Q: What chemical problem does this site pose for a binder?

A: The target, an oxidoreductase molybdopterin-binding domain-containing protein from Chlorobiaceae, offers a patch of aromatic and aliphatic side chains interspersed with charges and exposed backbone. A binder has to cover the greasy parts without stranding polar groups away from water. Effects on binding are inferred here from computed structures of the complex, and neither structures nor outcomes are measured.

Q: The target sequence is: MRVVENENTAIVCDSGQTKHRYRTFRGVLLKDFIDSAGVDMPNPRRRGEYYVLVRSTDDYNVIFAYNELYYGPAGEHTWVVFETDGEPLGENGPFLLLTAGDRVTGPRYVKCVNAVEVSKVAVPAP

The starting design, a 77-residue helical minibinder, is: QRARFSAEDGRGRLASFLAYVAELARRVEGGEISSEALEFALLFLLEKLREHRRGRAFSDSDYEADFRRAYEEARRQ

Co-folded model of the target and the binder:
Amino acid sequence: MRVVENENTAIVCDSGQTKHRYRTFRGVLLKDFIDSAGVDMPNPRRRGEYYVLVRSTDDYNVIFAYNELYYGPAGEHTWVVFETDGEPLGENGPFLLLTAGDRVTGPRYVKCVNAVEVSKVAVPAP
Amino acid sequence: QRARFSAEDGRGRLASFLAYVAELARRVEGGEISSEALEFALLFLLEKLREHRRGRAFSDSDYEADFRRAYEEARRQ
Repeated sequence: MRVVENENTAIVCDSGQTKHRYRTFRGVLLKDFIDSAGVDMPNPRRRGEYYVLVRSTDDYNVIFAYNELYYGPAGEHTWVVFETDGEPLGENGPFLLLTAGDRVTGPRYVKCVNAVEVSKVAVPAP
Repeated sequence: QRARFSAEDGRGRLASFLAYVAELARRVEGGEISSEALEFALLFLLEKLREHRRGRAFSDSDYEADFRRAYEEARRQ
């Protein structure tokens, strides 16, 4: 919904090395995108059983717990991005998923994003 | 078992939604995707989704012509 601009975001691998750094980027918060599209959640008491799946055309996919985005700090630090360093994304586009909240940011860095899905996990009856 | 965006099947529509945003941006710029067109297309179509949830009619065929007109008007300003 609201476009934001941010600075100095690093993609950090599990060894602690920075693999990539963006000086600036423009996008929208993932949770704002979801709020604008709407979520079908008939029983809100079950929100802890929902996850957000971010999919890409190169089949690299990640998830976020719904509560992680809505009740934790990740919701203020996860973006669907359409511009980096003042330029179109080119071969990484048209959308990119960035987060700044992870200690190691590379595993939830997603290029070529083509879908965002919200789903409830199947929980067996007691 | 799965939550969905939108009034029908949010997952299906949302998967097509981001692809459609990119396609609109590509068409209005003549093949290449500028970040300006992509931003405008994203915001334009998100507002159309919000209008749909408020009971307004939703038609994919109207979006390309309406988008092109709105985008060209915005660029003149």

Each mutant carries replacements in the binder and is compared with the parent sequence, meaning the best design so far. Suppose someone swaps in Val21Met/Glu39Gln. Is that a predicted upgrade for binding?

A: No, a large downgrade, with no reliable placement on the target. In the parent, Val21 in the first helix rests against target Phe95, while Glu39 in the second lies against target Val3 and Phe82 and forms a salt bridge with target Arg26. Glutamine removes the charge and methionine needs more room, so either could be responsible.

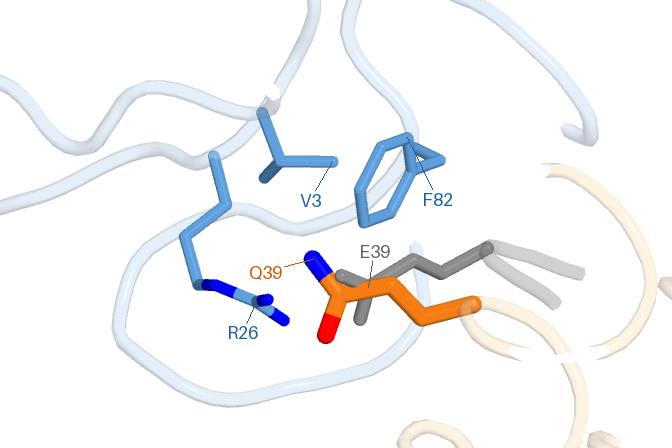
Glu39Gln overlaid on the parent's pose by target Val3, Arg26 and Phe82, with the old side chain gray, the new one orange and target residues blue. Only one of the repeated predictions is pictured each time, with dashes for its possible hydrogen bonds; only those that persist from model to model count as bonds in the text.

Q: Does Arg4Glu/Leu49Phe represent an improvement in predicted binding?

A: No, it is neither better nor worse. Arg4, in the opening loop, only grazes target Asp40, and glutamate finds no lasting partner. At position 49 in the second helix, phenylalanine meets target Ala37 just as leucine does, so the extra bulk seems to add little.

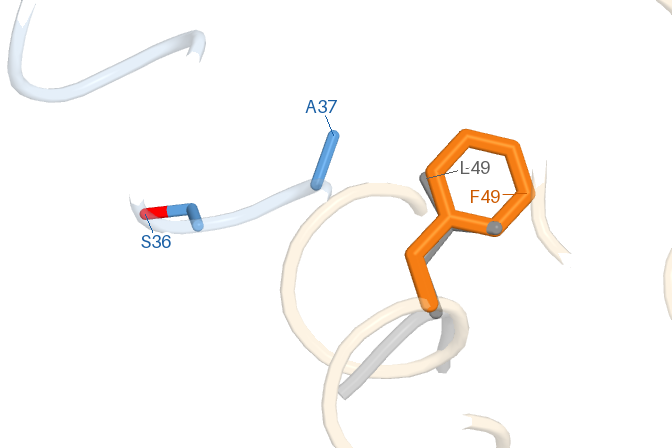
Leu49Phe beside target Ser36 and Ala37.

Q: True or false: relative to the parent sequence, Arg4His/Leu18Asn is expected to favor binding.

A: False; it is expected to disfavor binding, and the complex becomes uncertain. Leu18, in the first helix, nestles among target Phe33, Phe95, Asn114 and Ala115. A polar amide suits those rings poorly, making it a likelier cause than the change at peripheral Arg4, though this mutant cannot separate them.

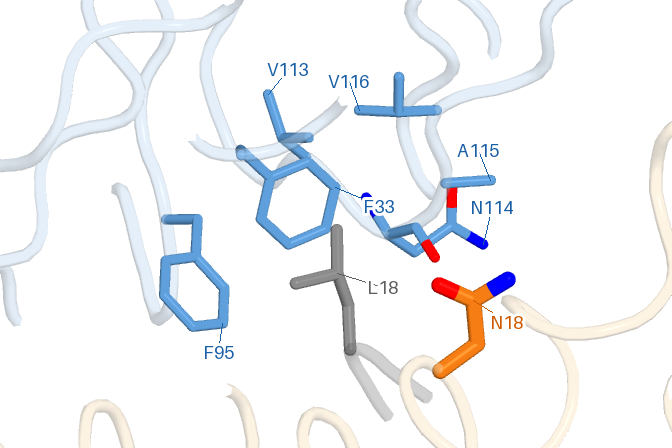
Leu18Asn overlaid on the parent's pose near target Phe33, Phe95 and Asn114.

Q: Is modelled complex formation favored or disfavored by Arg2Leu?

A: Neither; it is about the same. Arg2, in the opening loop, forms a salt bridge with target Glu117 and leans on target Ser119. Leucine keeps no stable contact, which suggests that this exposed ion pair is dispensable.

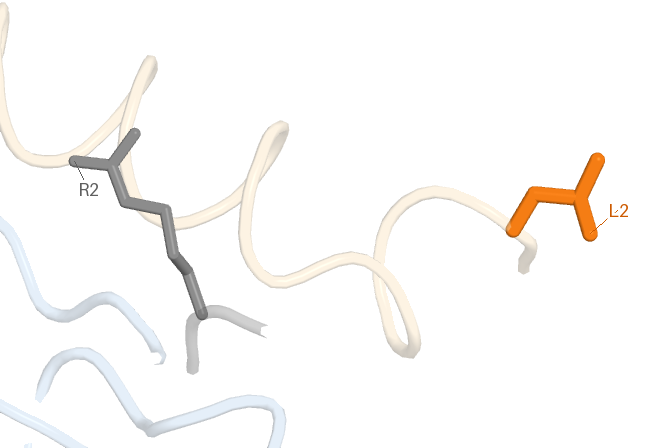
Arg2Leu, with the old binder overlaid on the new pose and no target residue close enough to show.

Q: Is predicted binding preserved with Arg2Pro?

A: Preserved and improved, so this mutant becomes the parent. Proline, like leucine, gives up the contacts with target Glu117 and Ser119 and makes no lasting new ones. The contacts therefore don't explain the gain; proline's ring may help by restraining the loop.

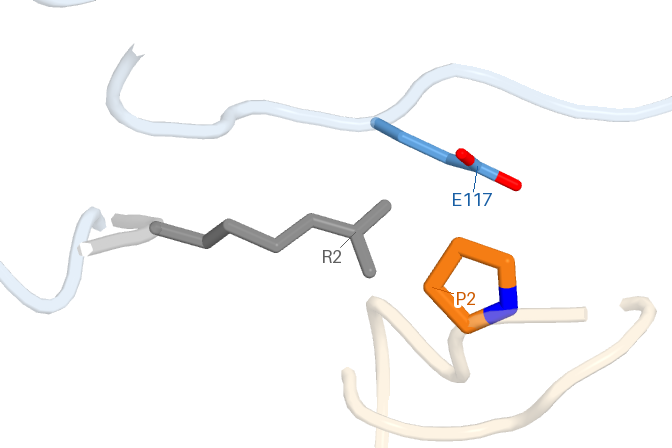
Arg2Pro near target Glu117, with the old binder overlaid on the new pose.

Q: Is Glu39Asp predicted to strengthen or weaken binding?

A: To weaken it greatly, leaving no trustworthy arrangement of the complex. Aspartate keeps the charge but is one methylene shorter. It may be unable to reach target Arg26 while covering target Val3 and Phe82, and it is also a poorer helix former than glutamate.

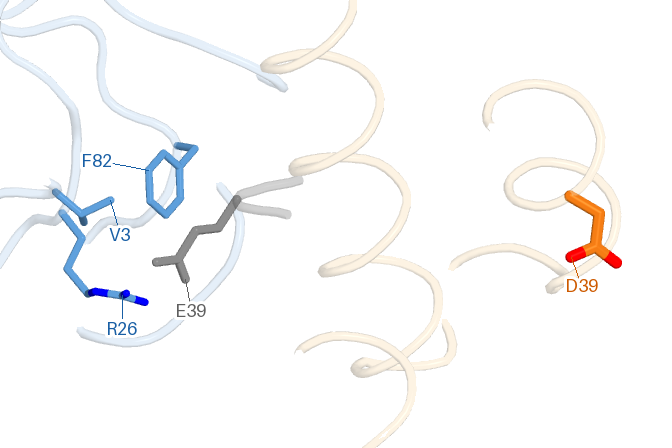
Glu39Asp overlaid on the parent's pose by target Val3, Arg26 and Phe82.

Q: Suppose someone swaps in Ala19Asp. Is that an upgrade in the predictions?

A: No, a steep downgrade, and the binder has no dependable position. Ala19, in the first helix, merely brushes target Asn114. So light a contact hardly explains the loss, but a larger, charged group may be difficult to accommodate where the two chains approach.

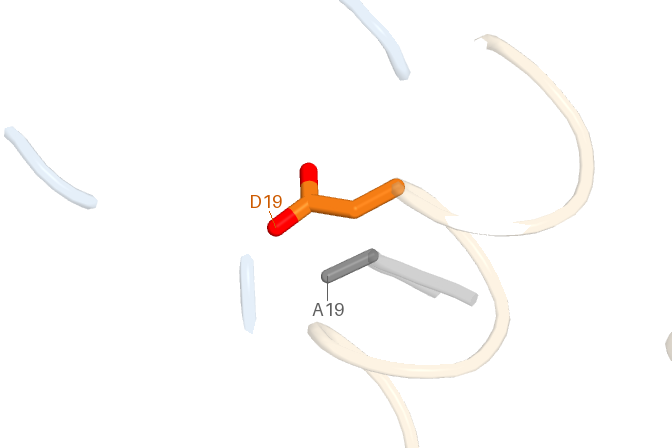
Ala19Asp, with no target residue close enough to show.

Q: Does Leu18Asn on its own improve predicted binding?

A: No, it is a severe regression, again without a credible docking arrangement. This time the replacement is isolated. Leucine covers target Phe33 and Phe95 beside target Asn114, and asparagine probably both shrinks that nonpolar cover and puts an amide where it lacks hydrogen-bond partners.

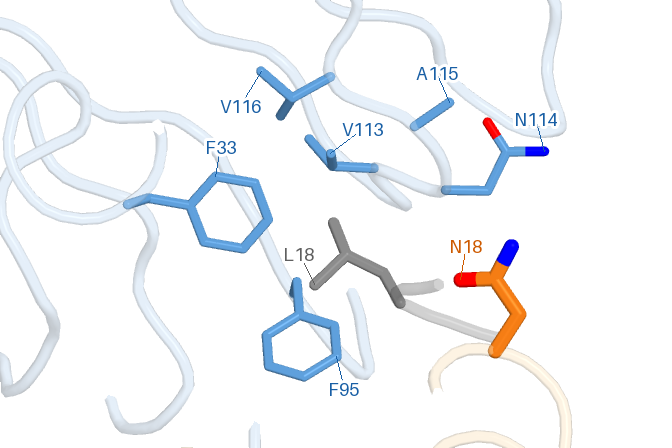
Leu18Asn alone, overlaid on the parent's pose near target Phe33, Phe95 and Asn114.

Q: True or false: Ala19Gly/Leu38Ala is expected to favor binding.

A: True, and both replacements pass into the parent. Gly19 forms a backbone-to-backbone hydrogen bond with target Asn114, which alanine only brushes. In the second helix, Leu38 presses against target Phe82, Pro94 and Phe95, whereas alanine just skims them.

The binder shifts: its Leu18 reaches target Val113, its Ile33 meets target Pro94 and its Leu42 meets target Phe95, while its Phe17 leaves target Phe33. Smaller side chains plausibly let the helices settle into a better fit, though the credit cannot be divided from this mutant.

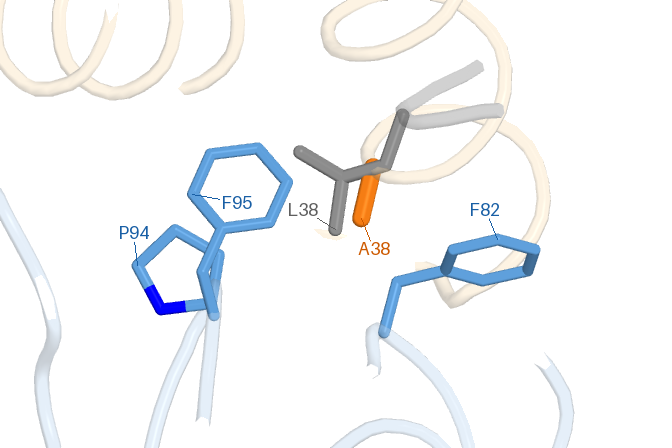
Leu38Ala beside target Phe82, Pro94 and Phe95.

Q: Is predicted complex formation favored or disfavored by Ala15Glu/Ile33Met?

A: Strongly disfavored, with no well-defined complex. Ala15, just before the first helix, lies against target Ala115 and Glu117, so glutamate could crowd the site and repel the target's acid. Methionine might also disturb the fit that Ile33, in the loop before the second helix, has with target Pro94. Either could account for the loss.

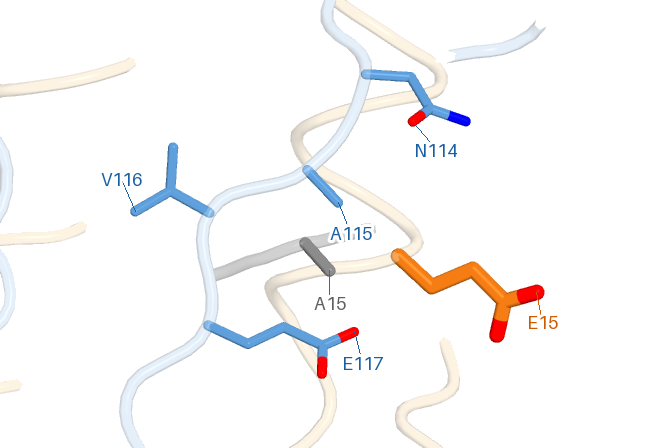
Ala15Glu overlaid on the parent's pose along target Asn114, Ala115, Val116 and Glu117.

Q: Is modelled binding preserved with Leu18Glu/Gly19Asn?

A: No, it is sharply reduced, and the binder's placement is unreliable. Leu18 sits among target Phe33, Phe95, Val113 and Asn114, where a carboxylate is probably costly to bury. Asparagine also adds bulk where Gly19 bonds to the backbone of target Asn114. The loss fits the earlier polar replacements at both positions, without showing which dominates.

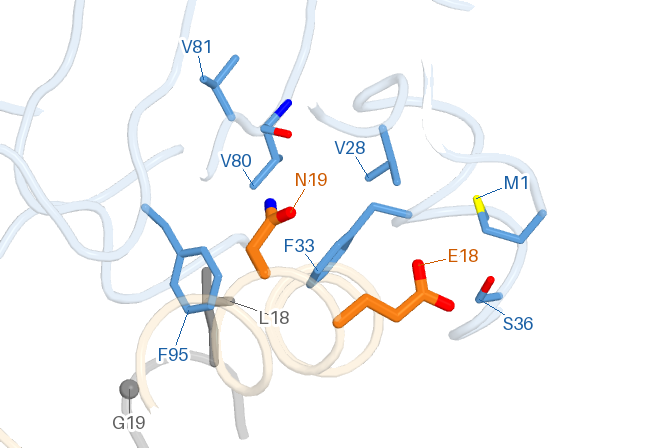
Leu18Glu/Gly19Asn overlaid on the parent's pose, with target residues including Phe33, Val80 and Phe95.

Q: Is Ser16Asp predicted to strengthen or weaken binding?

A: Neither; predicted binding stays about the same. Ser16, in the loop before the first helix, has no regular partner, while aspartate forms a salt bridge with target Arg55. Binder Leu43 and Arg50 also pick up target Met1, and binder Leu18 loses target Val113. An exposed ion pair competes with water, which may explain the lack of benefit.

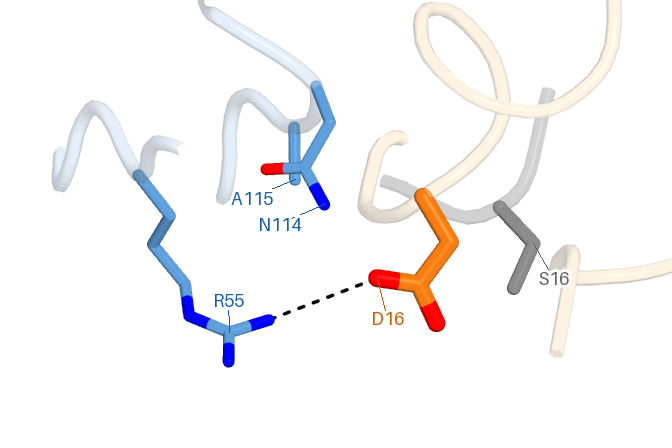
Ser16Asp near target Arg55, Asn114 and Ala115.

Q: Suppose someone swaps in Asp60Leu. Is that a computed upgrade for binding?

A: No, more of a wash. Position 60 is in the third helix, and neither residue engages the target consistently, so the added nonpolar surface has nothing there to cover. Binder Leu18 slips off target Val113 without evident cost.

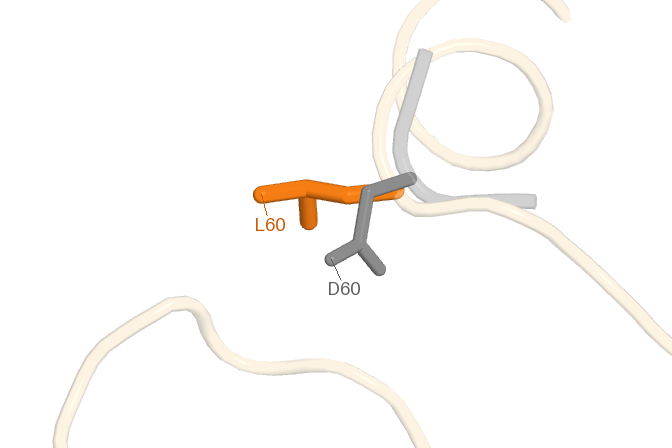
Asp60Leu, with no target residue close enough to show.

Q: Does Ile33Pro represent an improvement in predicted binding?

A: Yes, an improvement, and it joins the parent. Proline keeps isoleucine's contact with target Pro94, while binder Leu18 loses target Val113. With no new partner to explain the gain, one possibility is that proline holds the loop between the helices in a suitable shape.

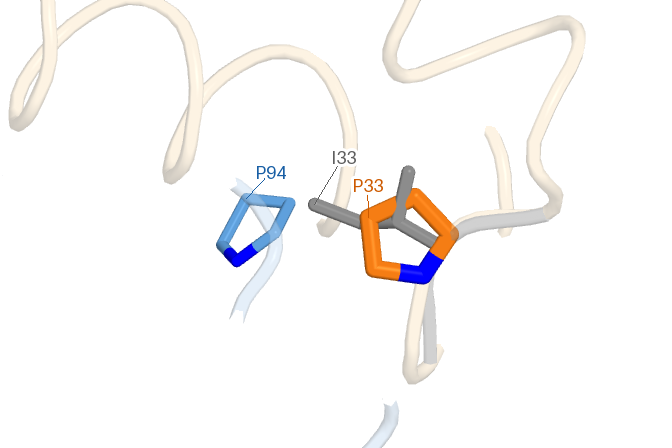
Ile33Pro against target Pro94.

Q: True or false: Arg53Asn is expected to favor binding.

A: False; it is expected to disfavor binding heavily. Arg53, late in the second helix, stretches over target Ala37 and Gly38 and hydrogen-bonds to the backbone of target Asp35. Asparagine bonds to the backbone of target Ala37 instead, and binder Leu14 gains target Phe33. Arginine's reach and charge probably suit the carbonyls at the end of this target helix better than a short amide does.

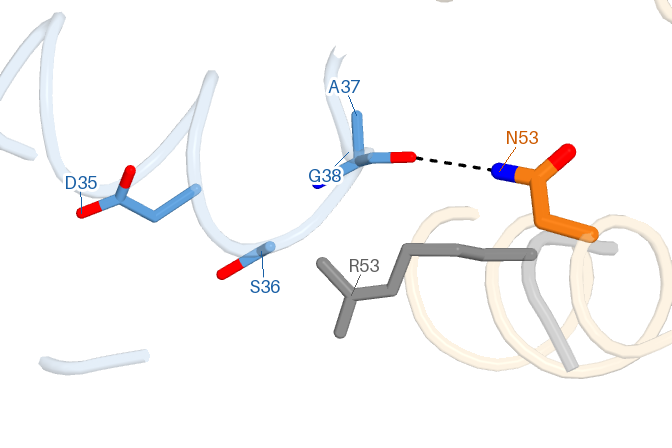
Arg53Asn beside target Asp35, Ser36, Ala37 and Gly38.

Q: Is computed complex formation favored or disfavored by Ala15Ser?

A: Neither; it is essentially unaffected. In this parent, Ala15 only skims target Asn114, Ala115 and Val116, and serine stays in light contact with the first two. The small hydroxyl seems to fit at this edge without finding useful work.

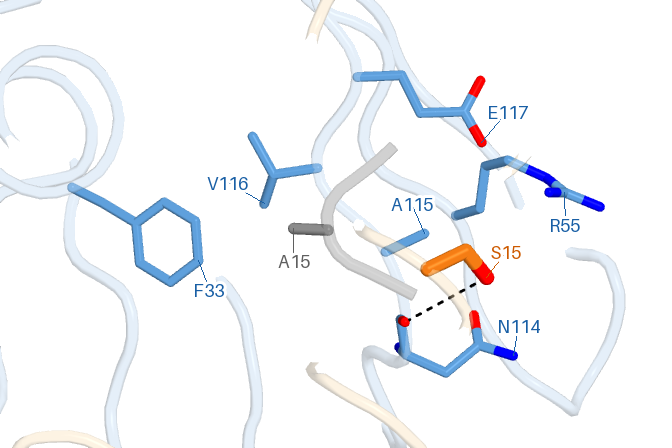
Ala15Ser near target Asn114, Ala115, Val116 and Glu117.

Q: Is predicted binding preserved with Leu46Pro?

A: No, it falls a long way. Leu46, within the second helix, contacts target Met1, Phe33 and Ser36; proline keeps the latter two and trades Met1 for Ala37. Binder Leu14 gains target Val118, and binder Arg50 and Arg53 bond to the backbone of target Ser36 and Ala37, respectively. However, binder Val21 and Ala22 leave target Phe95, and binder Pro33 leaves target Pro94. Proline lacks the backbone NH that a helix needs, so distortion may be spreading across the interface.

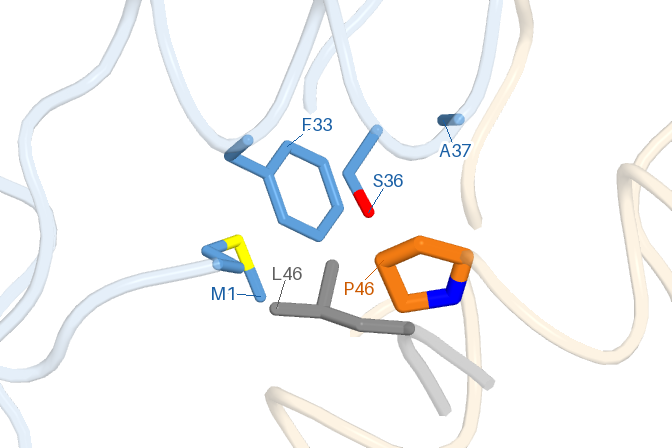
Leu46Pro beside target Met1, Phe33, Ser36 and Ala37.

Q: Is Ala38Leu predicted to strengthen or weaken binding?

A: To weaken it greatly. The restored leucine presses on target Phe82 and Pro94, which alanine only skims, and the binder shifts. Its Phe17 regains target Phe33 and its Leu46 meets target Ala37, but its Ala22, Pro33 and Leu42 lose target Phe95, Pro94 and Phe82, respectively. This reversal shows that alanine matters in this parent, probably because leucine acts as a wedge that keeps its neighbors off the target.

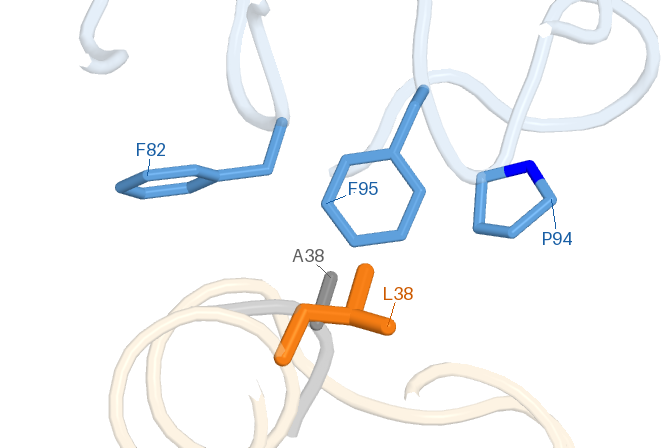
Ala38Leu beside target Phe82, Pro94 and Phe95.

Q: Suppose someone swaps in Val21Thr. Is that a predicted upgrade for binding?

A: Yes, an upgrade, and it is kept. Threonine has nearly valine's shape, with a hydroxyl in place of a methyl. It gives up the contact with target Phe95 and has no consistent partner, while binder Glu32 gains target Gly90 and binder Leu49 gains target Ser36. A subtle resettling may help, but the local contacts don't explain the gain.

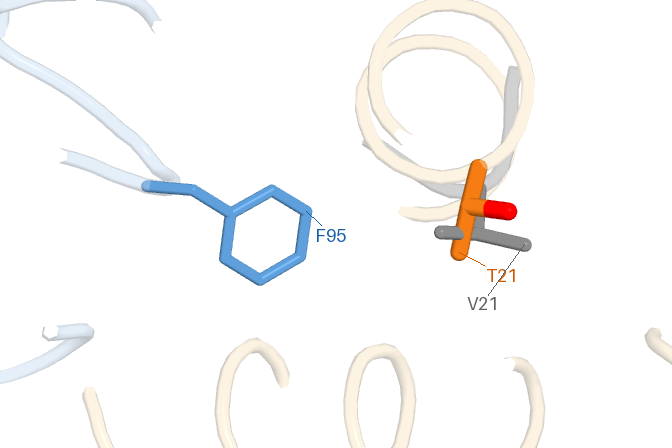
Val21Thr near target Phe95.

Q: Which design comes out best overall?

A: The one carrying Arg2Pro/Ala19Gly/Val21Thr/Ile33Pro/Leu38Ala. It is predicted to bind far better than the starting design, with a confidently modelled interface. Its sequence is: QPARFSAEDGRGRLASFLGYTAELARRVEGGEPSSEAAEFALLFLLEKLREHRRGRAFSDSDYEADFRRAYEEARRQ

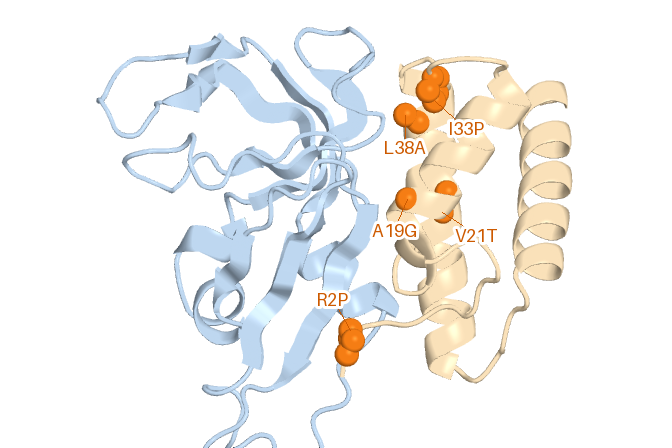
The final complex, with the target pale blue, the binder pale orange and side chains that differ from the start as orange spheres.

Q: What does this target want from a binder?

A: The predictions favor nonpolar cover over target Phe33 and Phe95. Binder Leu18 and Leu42 touch both rings, with Leu45, Leu46 and Leu49 adding to the cover on target Phe33. Of these, Leu42 and Leu45 are supported by contacts alone.

Around that core they favor small binder residues: glycine at 19, whose backbone bonds to target Asn114, and alanine at 38, facing target Phe82, Pro94 and Phe95. They also favor long charged side chains, with binder Glu39 reaching target Arg26 and binder Arg53 reaching the backbone of target Asp35. Proline at binder loop positions 2 and 33 and threonine at 21 are preferred for less certain reasons.

They argue against polar residues at binder position 18, aspartate at 19, leucine at 38, shortening 39 or 53, and proline within the helix at 46. Peripheral salt bridges to target Glu117 or Arg55 bring little predicted benefit, so the fit of the two helices against the aromatic patch appears to matter more.